Reshaping a minibinder for an archaeal PadR protein

The target was a PadR N-terminal domain-containing transcription regulator from Candidatus Bathyarchaeota: MGEKRNIVDLKLPEDSQSKFLRNIVRGLSNSIVLWILNKKPSCGYEIVKEIKRLTNHKLPTSVVYPILYGLEEDKFIKSSWKKRGKRYAKYYFLTKRGKNLLSHVRELFRRPLKEVIKELIHEEEK

The starting design was an 88-residue minibinder: MIKVTITVYKSGKVKVEVEDIDGEESEEDFEEVEDLAMGIAYDIYRELKRAGEFSEELVEKLAKKARELMAGVEGVLFEFKVSEEDEQ

A model of the two together, with the target as the first chain:
Amino acid sequence: MGEKRNIVDLKLPEDSQSKFLRNIVRGLSNSIVLWILNKKPSCGYEIVKEIKRLTNHKLPTSVVYPILYGLEEDKFIKSSWKKRGKRYAKYYFLTKRGKNLLSHVRELFRRPLKEVIKELIHEEEK
Amino acid sequence: MIKVTITVYKSGKVKVEVEDIDGEESEEDFEEVEDLAMGIAYDIYRELKRAGEFSEELVEKLAKKARELMAGVEGVLFEFKVSEEDEQ
Repeated sequence: MGEKRNIVDLKLPEDSQSKFLRNIVRGLSNSIVLWILNKKPSCGYEIVKEIKRLTNHKLPTSVVYPILYGLEEDKFIKSSWKKRGKRYAKYYFLTKRGKNLLSHVRELFRRPLKEVIKELIHEEEK
Repeated sequence: MIKVTITVYKSGKVKVEVEDIDGEESEEDFEEVEDLAMGIAYDIYRELKRAGEFSEELVEKLAKKARELMAGVEGVLFEFKVSEEDEQ
């Protein structure tokens, strides 16, 4: 039996990998929501449609609405009920605090992350 | 006909059910009603969380607001329930 010190077999649990990837996608979705609202105040239905149009993927309501709730809890967005035809819809608006956050997100992608992303998506030769 | 049920538990949990009960609504109409229901439910959840404790007076106010937002929505049956806590 001996021991020890051989090869370290690093194998991530499947649910840990899924959680990690989901957090990346969720973080990108937060930024996309801020960007959508910076262009135009929107209701949840319109946000879901716009994400589908931009990414070719329909995010489930179980992902989108918790994002909106969390952003509102942290005061990056605010909401107001408005009539849309014969129905009410809850419209979301980017706050000054949310605009500032989006500006920092843009700088993050422009400076430190630009080079990281460039390296991350570049496959080394051989 | 779309049935929307919002259930508030004394624990402060909020449950939302949206069902196209006869299959006659368009996907767009269903999604718009779902969006409305989710907006109402998260408003209720936020207010219950702020209050910290169950209050019959608060819940009656929230139910009244929910009914106002759902008023006049054609093809929708809306039900607001208050239930004893039966979850962890």

The site was rich in aromatic side chains. The target's Y45, Y65 and Y69 sat on helices and its W81 and Y88 on strands, with charged K58, R87, K90, E72 and E73 around them. The binder laid its first helix across this surface, with L69 from its second helix and V73 from a loop also making contact. All structures and binding outcomes here were computed, and none was measured.

The first step, D35H/E60K, outperformed the starting design in silico. On the binder's first helix, D35 had rested against the target's G44 and Y45, hydrogen bonding to their backbone and to Y65. Histidine kept the bonds to Y45 and Y65 and also packed against the target's V48, T61 and Y65, while binder Y42 gained contact with target P66. Position 60, on the second helix, had no lasting contact before or after. A ring that both packs and hydrogen bonds was the likelier source of the gain, though the mutations were not separated. Both entered the current lead.

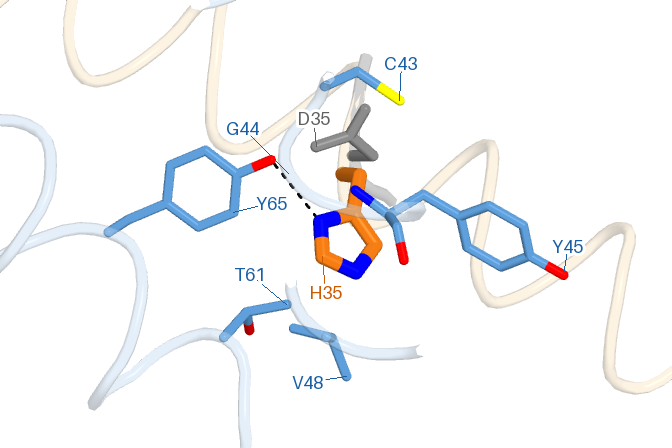
D35H beside target G44, Y45, V48, T61 and Y65, with the old side chain in gray, the new one in orange and target residues in blue. Here and below, any dashes link polar atoms that lie close in one sampled model; only those that persist from model to model count as bonds in the text.

Next came E28K/E31F, which was inferior to the current lead by the score. Position 28 only grazed the target's Y45 in either form. Binder E31 had packed against that tyrosine and formed a salt bridge with target K58. Phenylalanine touched both and reached target V48, but could not pair with a charge. Two other salt bridges also went, binder E27 to target K58 and binder E32 to target R84. The added packing apparently did not repay these losses, and the pair was dropped.

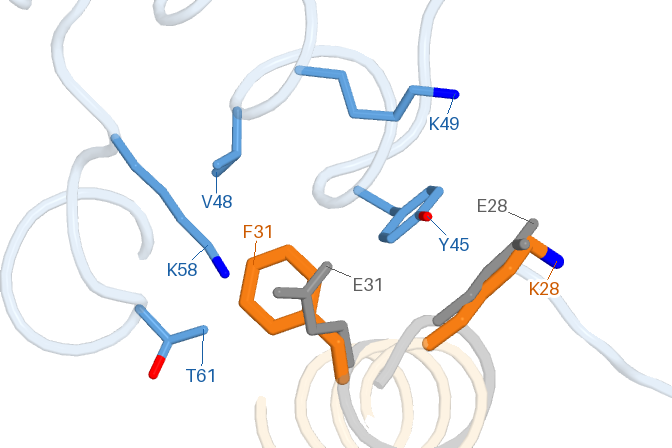
E31F and E28K with target Y45, V48, K49, K58 and T61.

G39D, made alone, was superior by the score. Glycine, midway along the first helix, had scarcely reached the target's Y65, W81 and K90. Aspartate packed against all three and hydrogen bonded to target Y65 and Y92. Although binder E32 lost its salt bridge to target R84, filling this gap with a short polar side chain seemed to matter more. D39 joined the current lead.

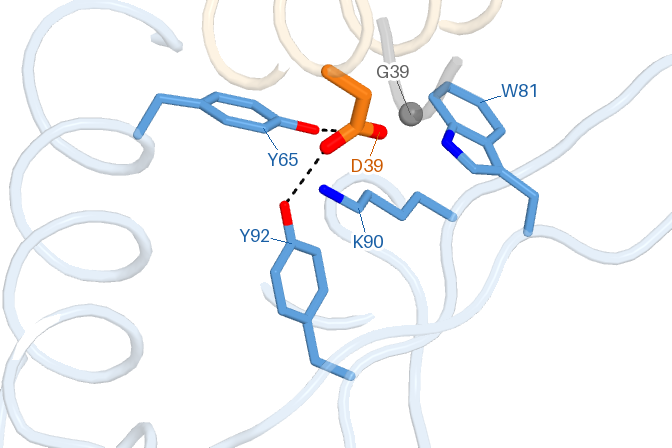
G39D among target Y65, W81, K90 and Y92.

With M38Q, the design underperformed in silico by a wide margin. The binder's methionine had lain against target T61 and Y65. Glutamine kept Y65 and added a hydrogen bond to target Y69, but let go of T61. The binder shifted, its Y42 losing target Y65 and its Y45 and R46 losing their packing on target Y69. Methionine's flexible, nonpolar chain probably helped seat the helix in a way that an amide could not, and it stayed.

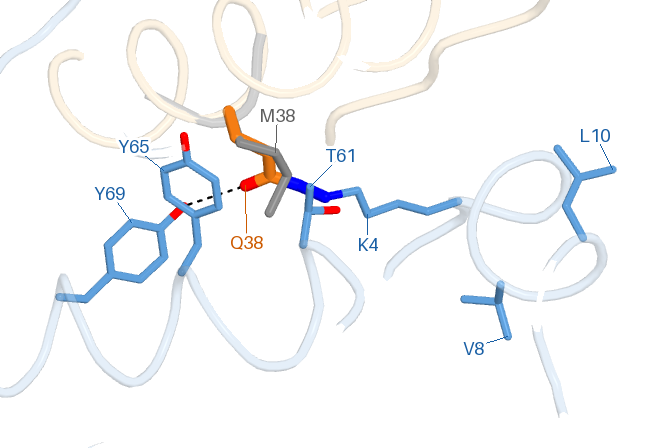
M38Q near target T61, Y65 and Y69.

The step E34L/R46L proved far inferior by the score. Binder E34 had packed and hydrogen bonded with target T61, and leucine kept only the packing. Further along the helix, R46 had lain against target Y69 and E72 and formed salt bridges with E72 and E73, whereas leucine held no stable contact. The binder moved, loosening its H35 and Y42 as well. Either loss of polar partners could have been responsible, and neither mutation was kept.

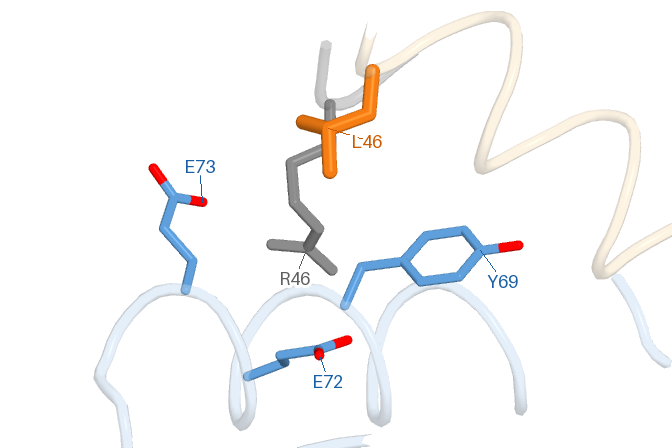
R46L opposite target Y69, E72 and E73.

E17Q/E34S underperformed the current lead in silico. Position 17, on the binder's second strand, made no lasting contact with either residue. Serine at 34 lost both the hydrogen bond and the packing with target T61, and the binder shifted. Taken with the leucine variant, this suggested that position 34 benefited from both reach and a polar tip, though each was tested with a second mutation. The pair was set aside.

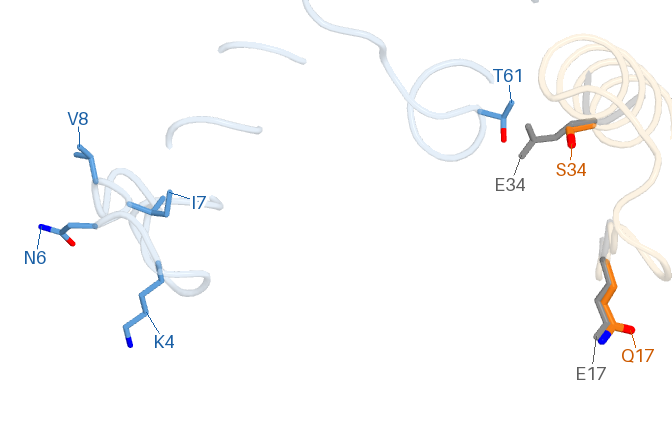
E34S and E17Q with target K4, N6, I7, V8 and T61.

For E17D/D39S, the score was about level with the current lead. Position 17 again stayed clear of the target. Serine at 39 packed only against target W81, giving up aspartate's hydrogen bonds to Y65 and Y92, and the binder settled a little differently. The contacts did not explain why this cost so little, but the tie argued against those bonds being essential. The current lead kept E17 and D39.

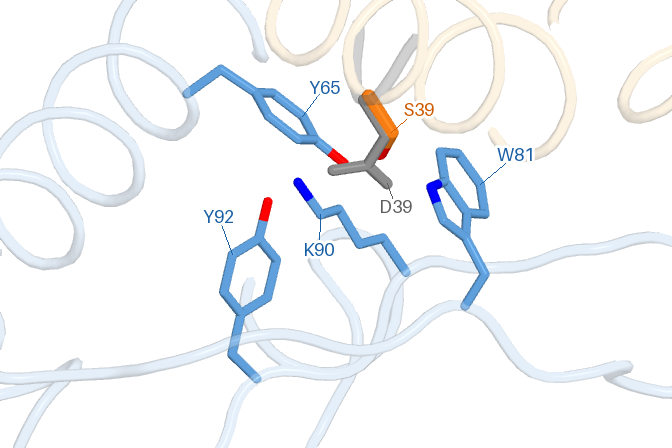
D39S among target Y65, W81, K90 and Y92.

D22K/E68K performed about the same as the current lead in silico. Binder position 22 lay in a loop with no steady hold on the target, and position 68, on the second helix, just brushed target Y88 before and after. Neither charge reversal made or broke a pairing across the interface, and neither was adopted.

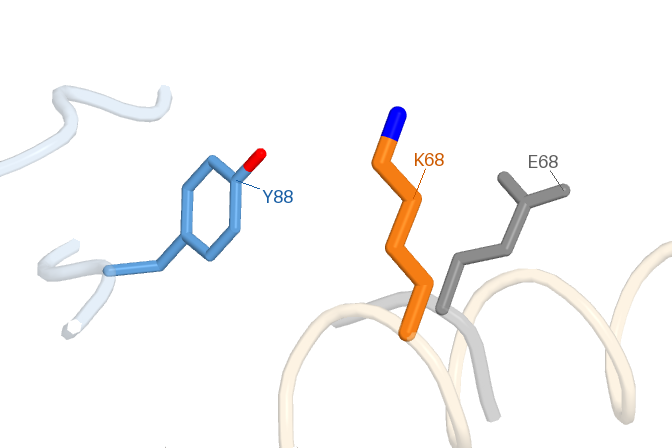
E68K beside target Y88.

The mutation E19N left the score essentially unchanged. This residue on the binder's second strand had no persistent target contact as glutamate or asparagine, so its charge probably had little to act on. The current lead stayed as it was.

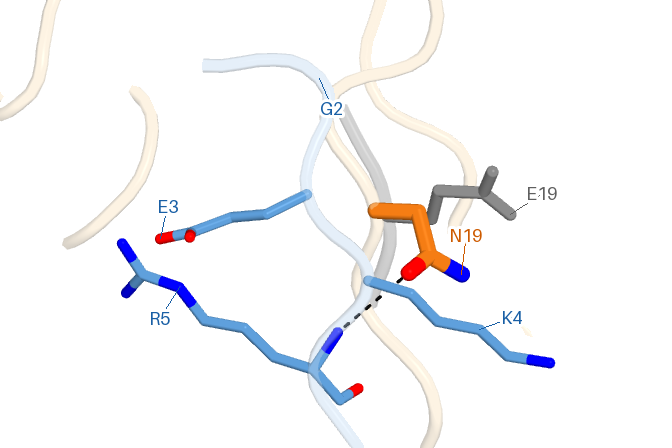
E19N with target G2, E3, K4 and R5.

V18I/M38G underperformed heavily in silico. Binder position 18, also on the second strand, stayed out of the interface. Removing the side chain at 38 erased the packing on target T61 and left only a faint touch on Y65. The binder shifted, and its H35 lost the hydrogen bond to the backbone of target Y45. Glycine also tends to destabilize helices. Like the glutamine result, this pointed to a need for nonpolar bulk at 38, although V18I might have contributed. Both were discarded.

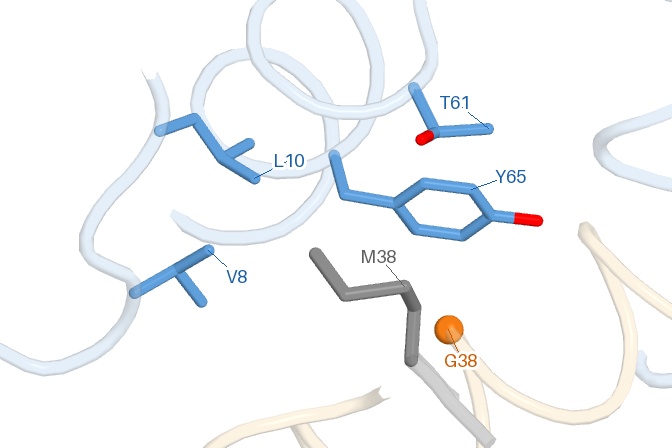
M38G near target V8, L10, T61 and Y65.

By the score, D39Y was far inferior. The binder's aspartate had fitted among target Y65, W81, K90 and Y92, but with tyrosine the prediction found no reliable placement for the binder, so no new contacts could be read. A space that accepted aspartate and serine was plausibly too tight for a large ring. D39 remained.

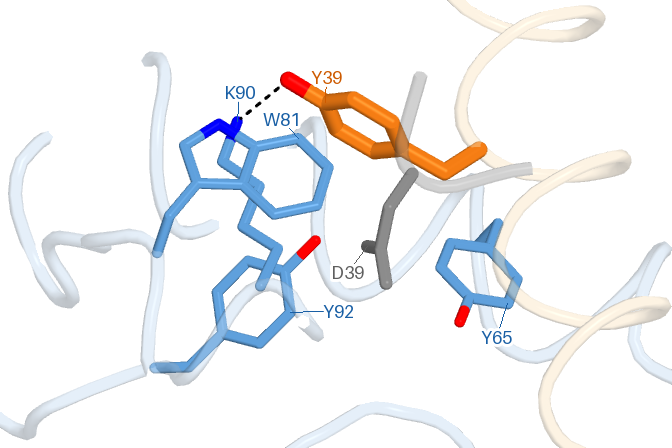
D39Y among target Y65, W81, K90 and Y92.

The pair H35Q/L36I strongly underperformed in silico. Glutamine at binder position 35 kept the bond to the backbone of target Y45 and still touched Y45 and Y65, but lost histidine's packing on G44, V48 and T61 and its hydrogen bond to Y65. Next door, leucine had packed against target W81, while isoleucine, which branches closer to the backbone, hardly reached W81 or Y88. Binder E31 also came off target Y45, and binder R46 lost target E73. Both mutations thinned the packing, so the blame could not be divided, and both were rejected.

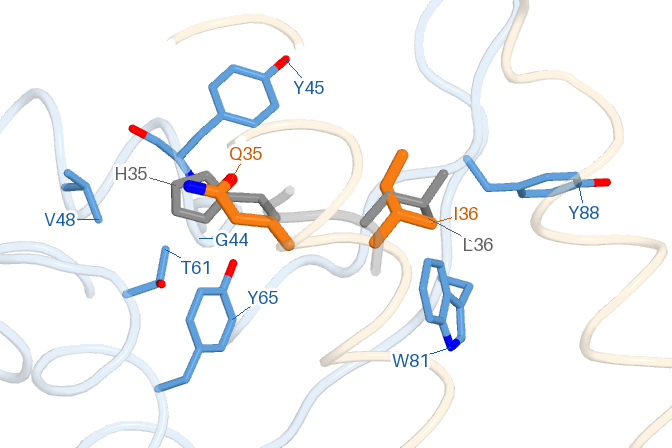
H35Q and L36I with target G44, Y45, V48, T61, Y65, W81 and Y88.

L36F/R46G came out far inferior by the score. Phenylalanine extended the packing at binder position 36 from target W81 to R87 and Y88. Glycine at 46, however, gave up the salt bridges to target E72 and E73 and only skimmed Y69. Binder D39 traded its packing on target Y65 and bond to Y92 for a bond to the K90 backbone, and binder E32 regained target R84. Losing the arginine was the likelier cause, as it had also gone in the E34L/R46L step, but phenylalanine was never judged alone. Neither was carried forward.

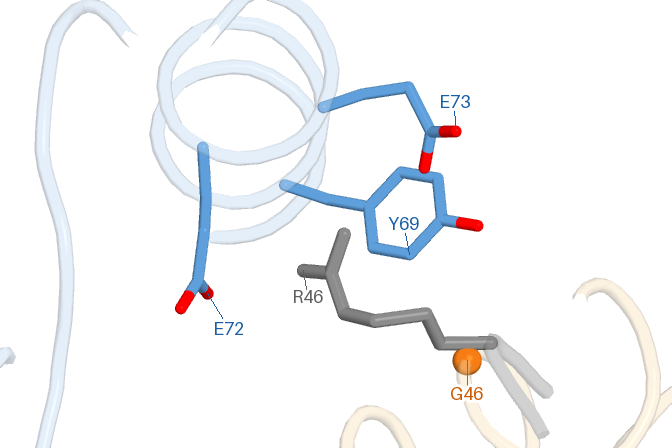
R46G opposite target Y69, E72 and E73.

In silico, V18A/Y45W underperformed the current lead. The binder's own Y45, late in the first helix, had packed against target Y69, and tryptophan did the same. Position 18 still made no contact, while binder E28 gained a hydrogen bond to the target's Y45. These contacts did not account for the decline, which might instead have come from alanine weakening the binder's fold. The pair was left behind.

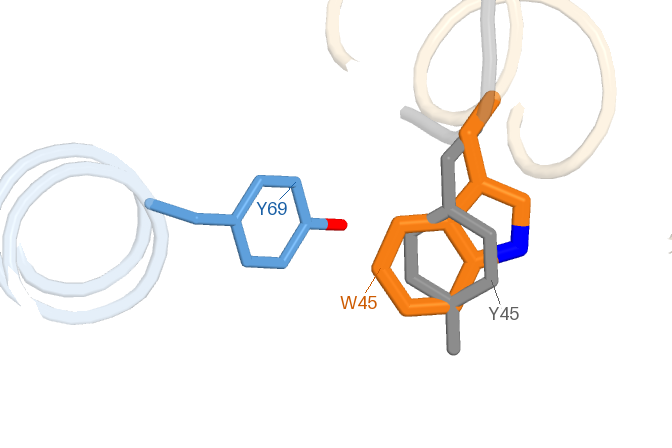
Binder Y45W beside target Y69.

E32Q/Y45K was superior to the current lead by the score. At binder position 32, glutamine kept glutamate's packing on target Y45 and replaced the salt bridge to target R87 with a hydrogen bond. At binder position 45, lysine packed against target Y69 as tyrosine had, so that contact did not require a ring. The binder shifted, and its K49 formed a salt bridge with target E73. A more positive helix end may have suited this acidic patch, but neither mutation could be credited alone. Both passed into the current lead.

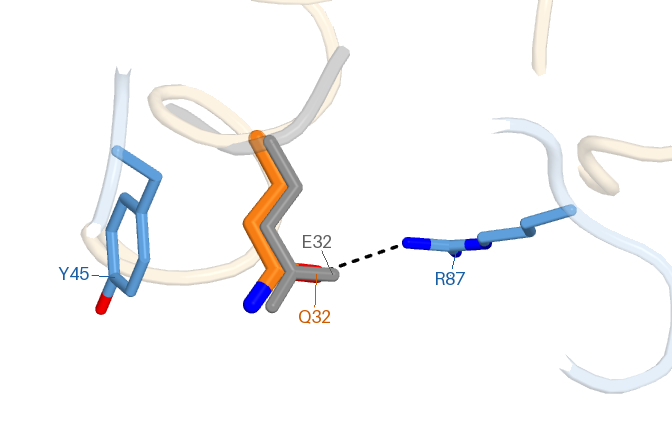
E32Q with target Y45 and R87.

H35D/Q88E underperformed by a large margin in silico. Back at binder position 35, aspartate touched target Y45 and Y65 and bonded to Y65 through its backbone, but lacked histidine's packing on G44, V48 and T61 and its bond to the Y45 backbone. Binder E34 also lost its hydrogen bond to target T61. Position 88, at the binder's tail, made no contact either way, so histidine's removal was the probable cause. Both mutations were dropped.

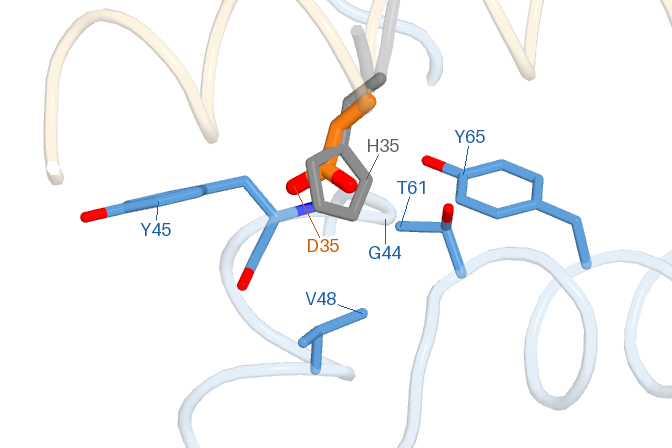
H35D beside target G44, Y45, V48, T61 and Y65.

The best design overall carried E32Q/D35H/G39D/Y45K/E60K. It was far superior to the start by the score, with a confidently predicted interface, and its sequence was: MIKVTITVYKSGKVKVEVEDIDGEESEEDFEQVEHLAMDIAYDIKRELKRAGEFSEELVKKLAKKARELMAGVEGVLFEFKVSEEDEQ

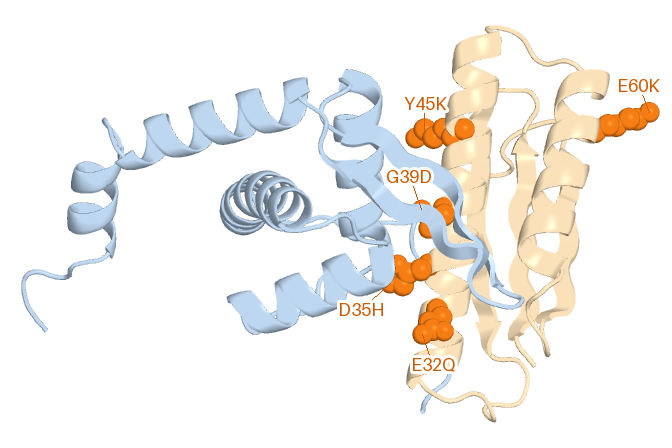
The final complex, with the target in pale blue, the binder in pale orange and side chains that differ from the start as orange spheres.

The predictions favored a binder with one helix seated along the target's aromatic surface. At its center, they favored histidine at binder position 35, packing and hydrogen bonding between target Y45 and Y65, and methionine at 38 against target T61 and Y65. Position 39 suited a small polar residue, aspartate or serine, beside target W81. Binder L36, I40, D43 and L69 also surrounded that tryptophan, and Y42 covered target Y65, P66 and Y69, though of these only L36 was varied.

Around this center, the predictions favored matching polar partners, on evidence from paired mutations: binder E31 for target K58, Q32 for R87 and E34 for T61, then a basic stretch of K45, R46 and K49 facing target Y69, E72 and E73. They disfavored a bulky ring at 39, glutamine or glycine at 38, and designs that gave up H35 or R46 or exchanged the acids at 31 and 34 for nonpolar side chains. Changing only charges with no partner on the target made little predicted difference.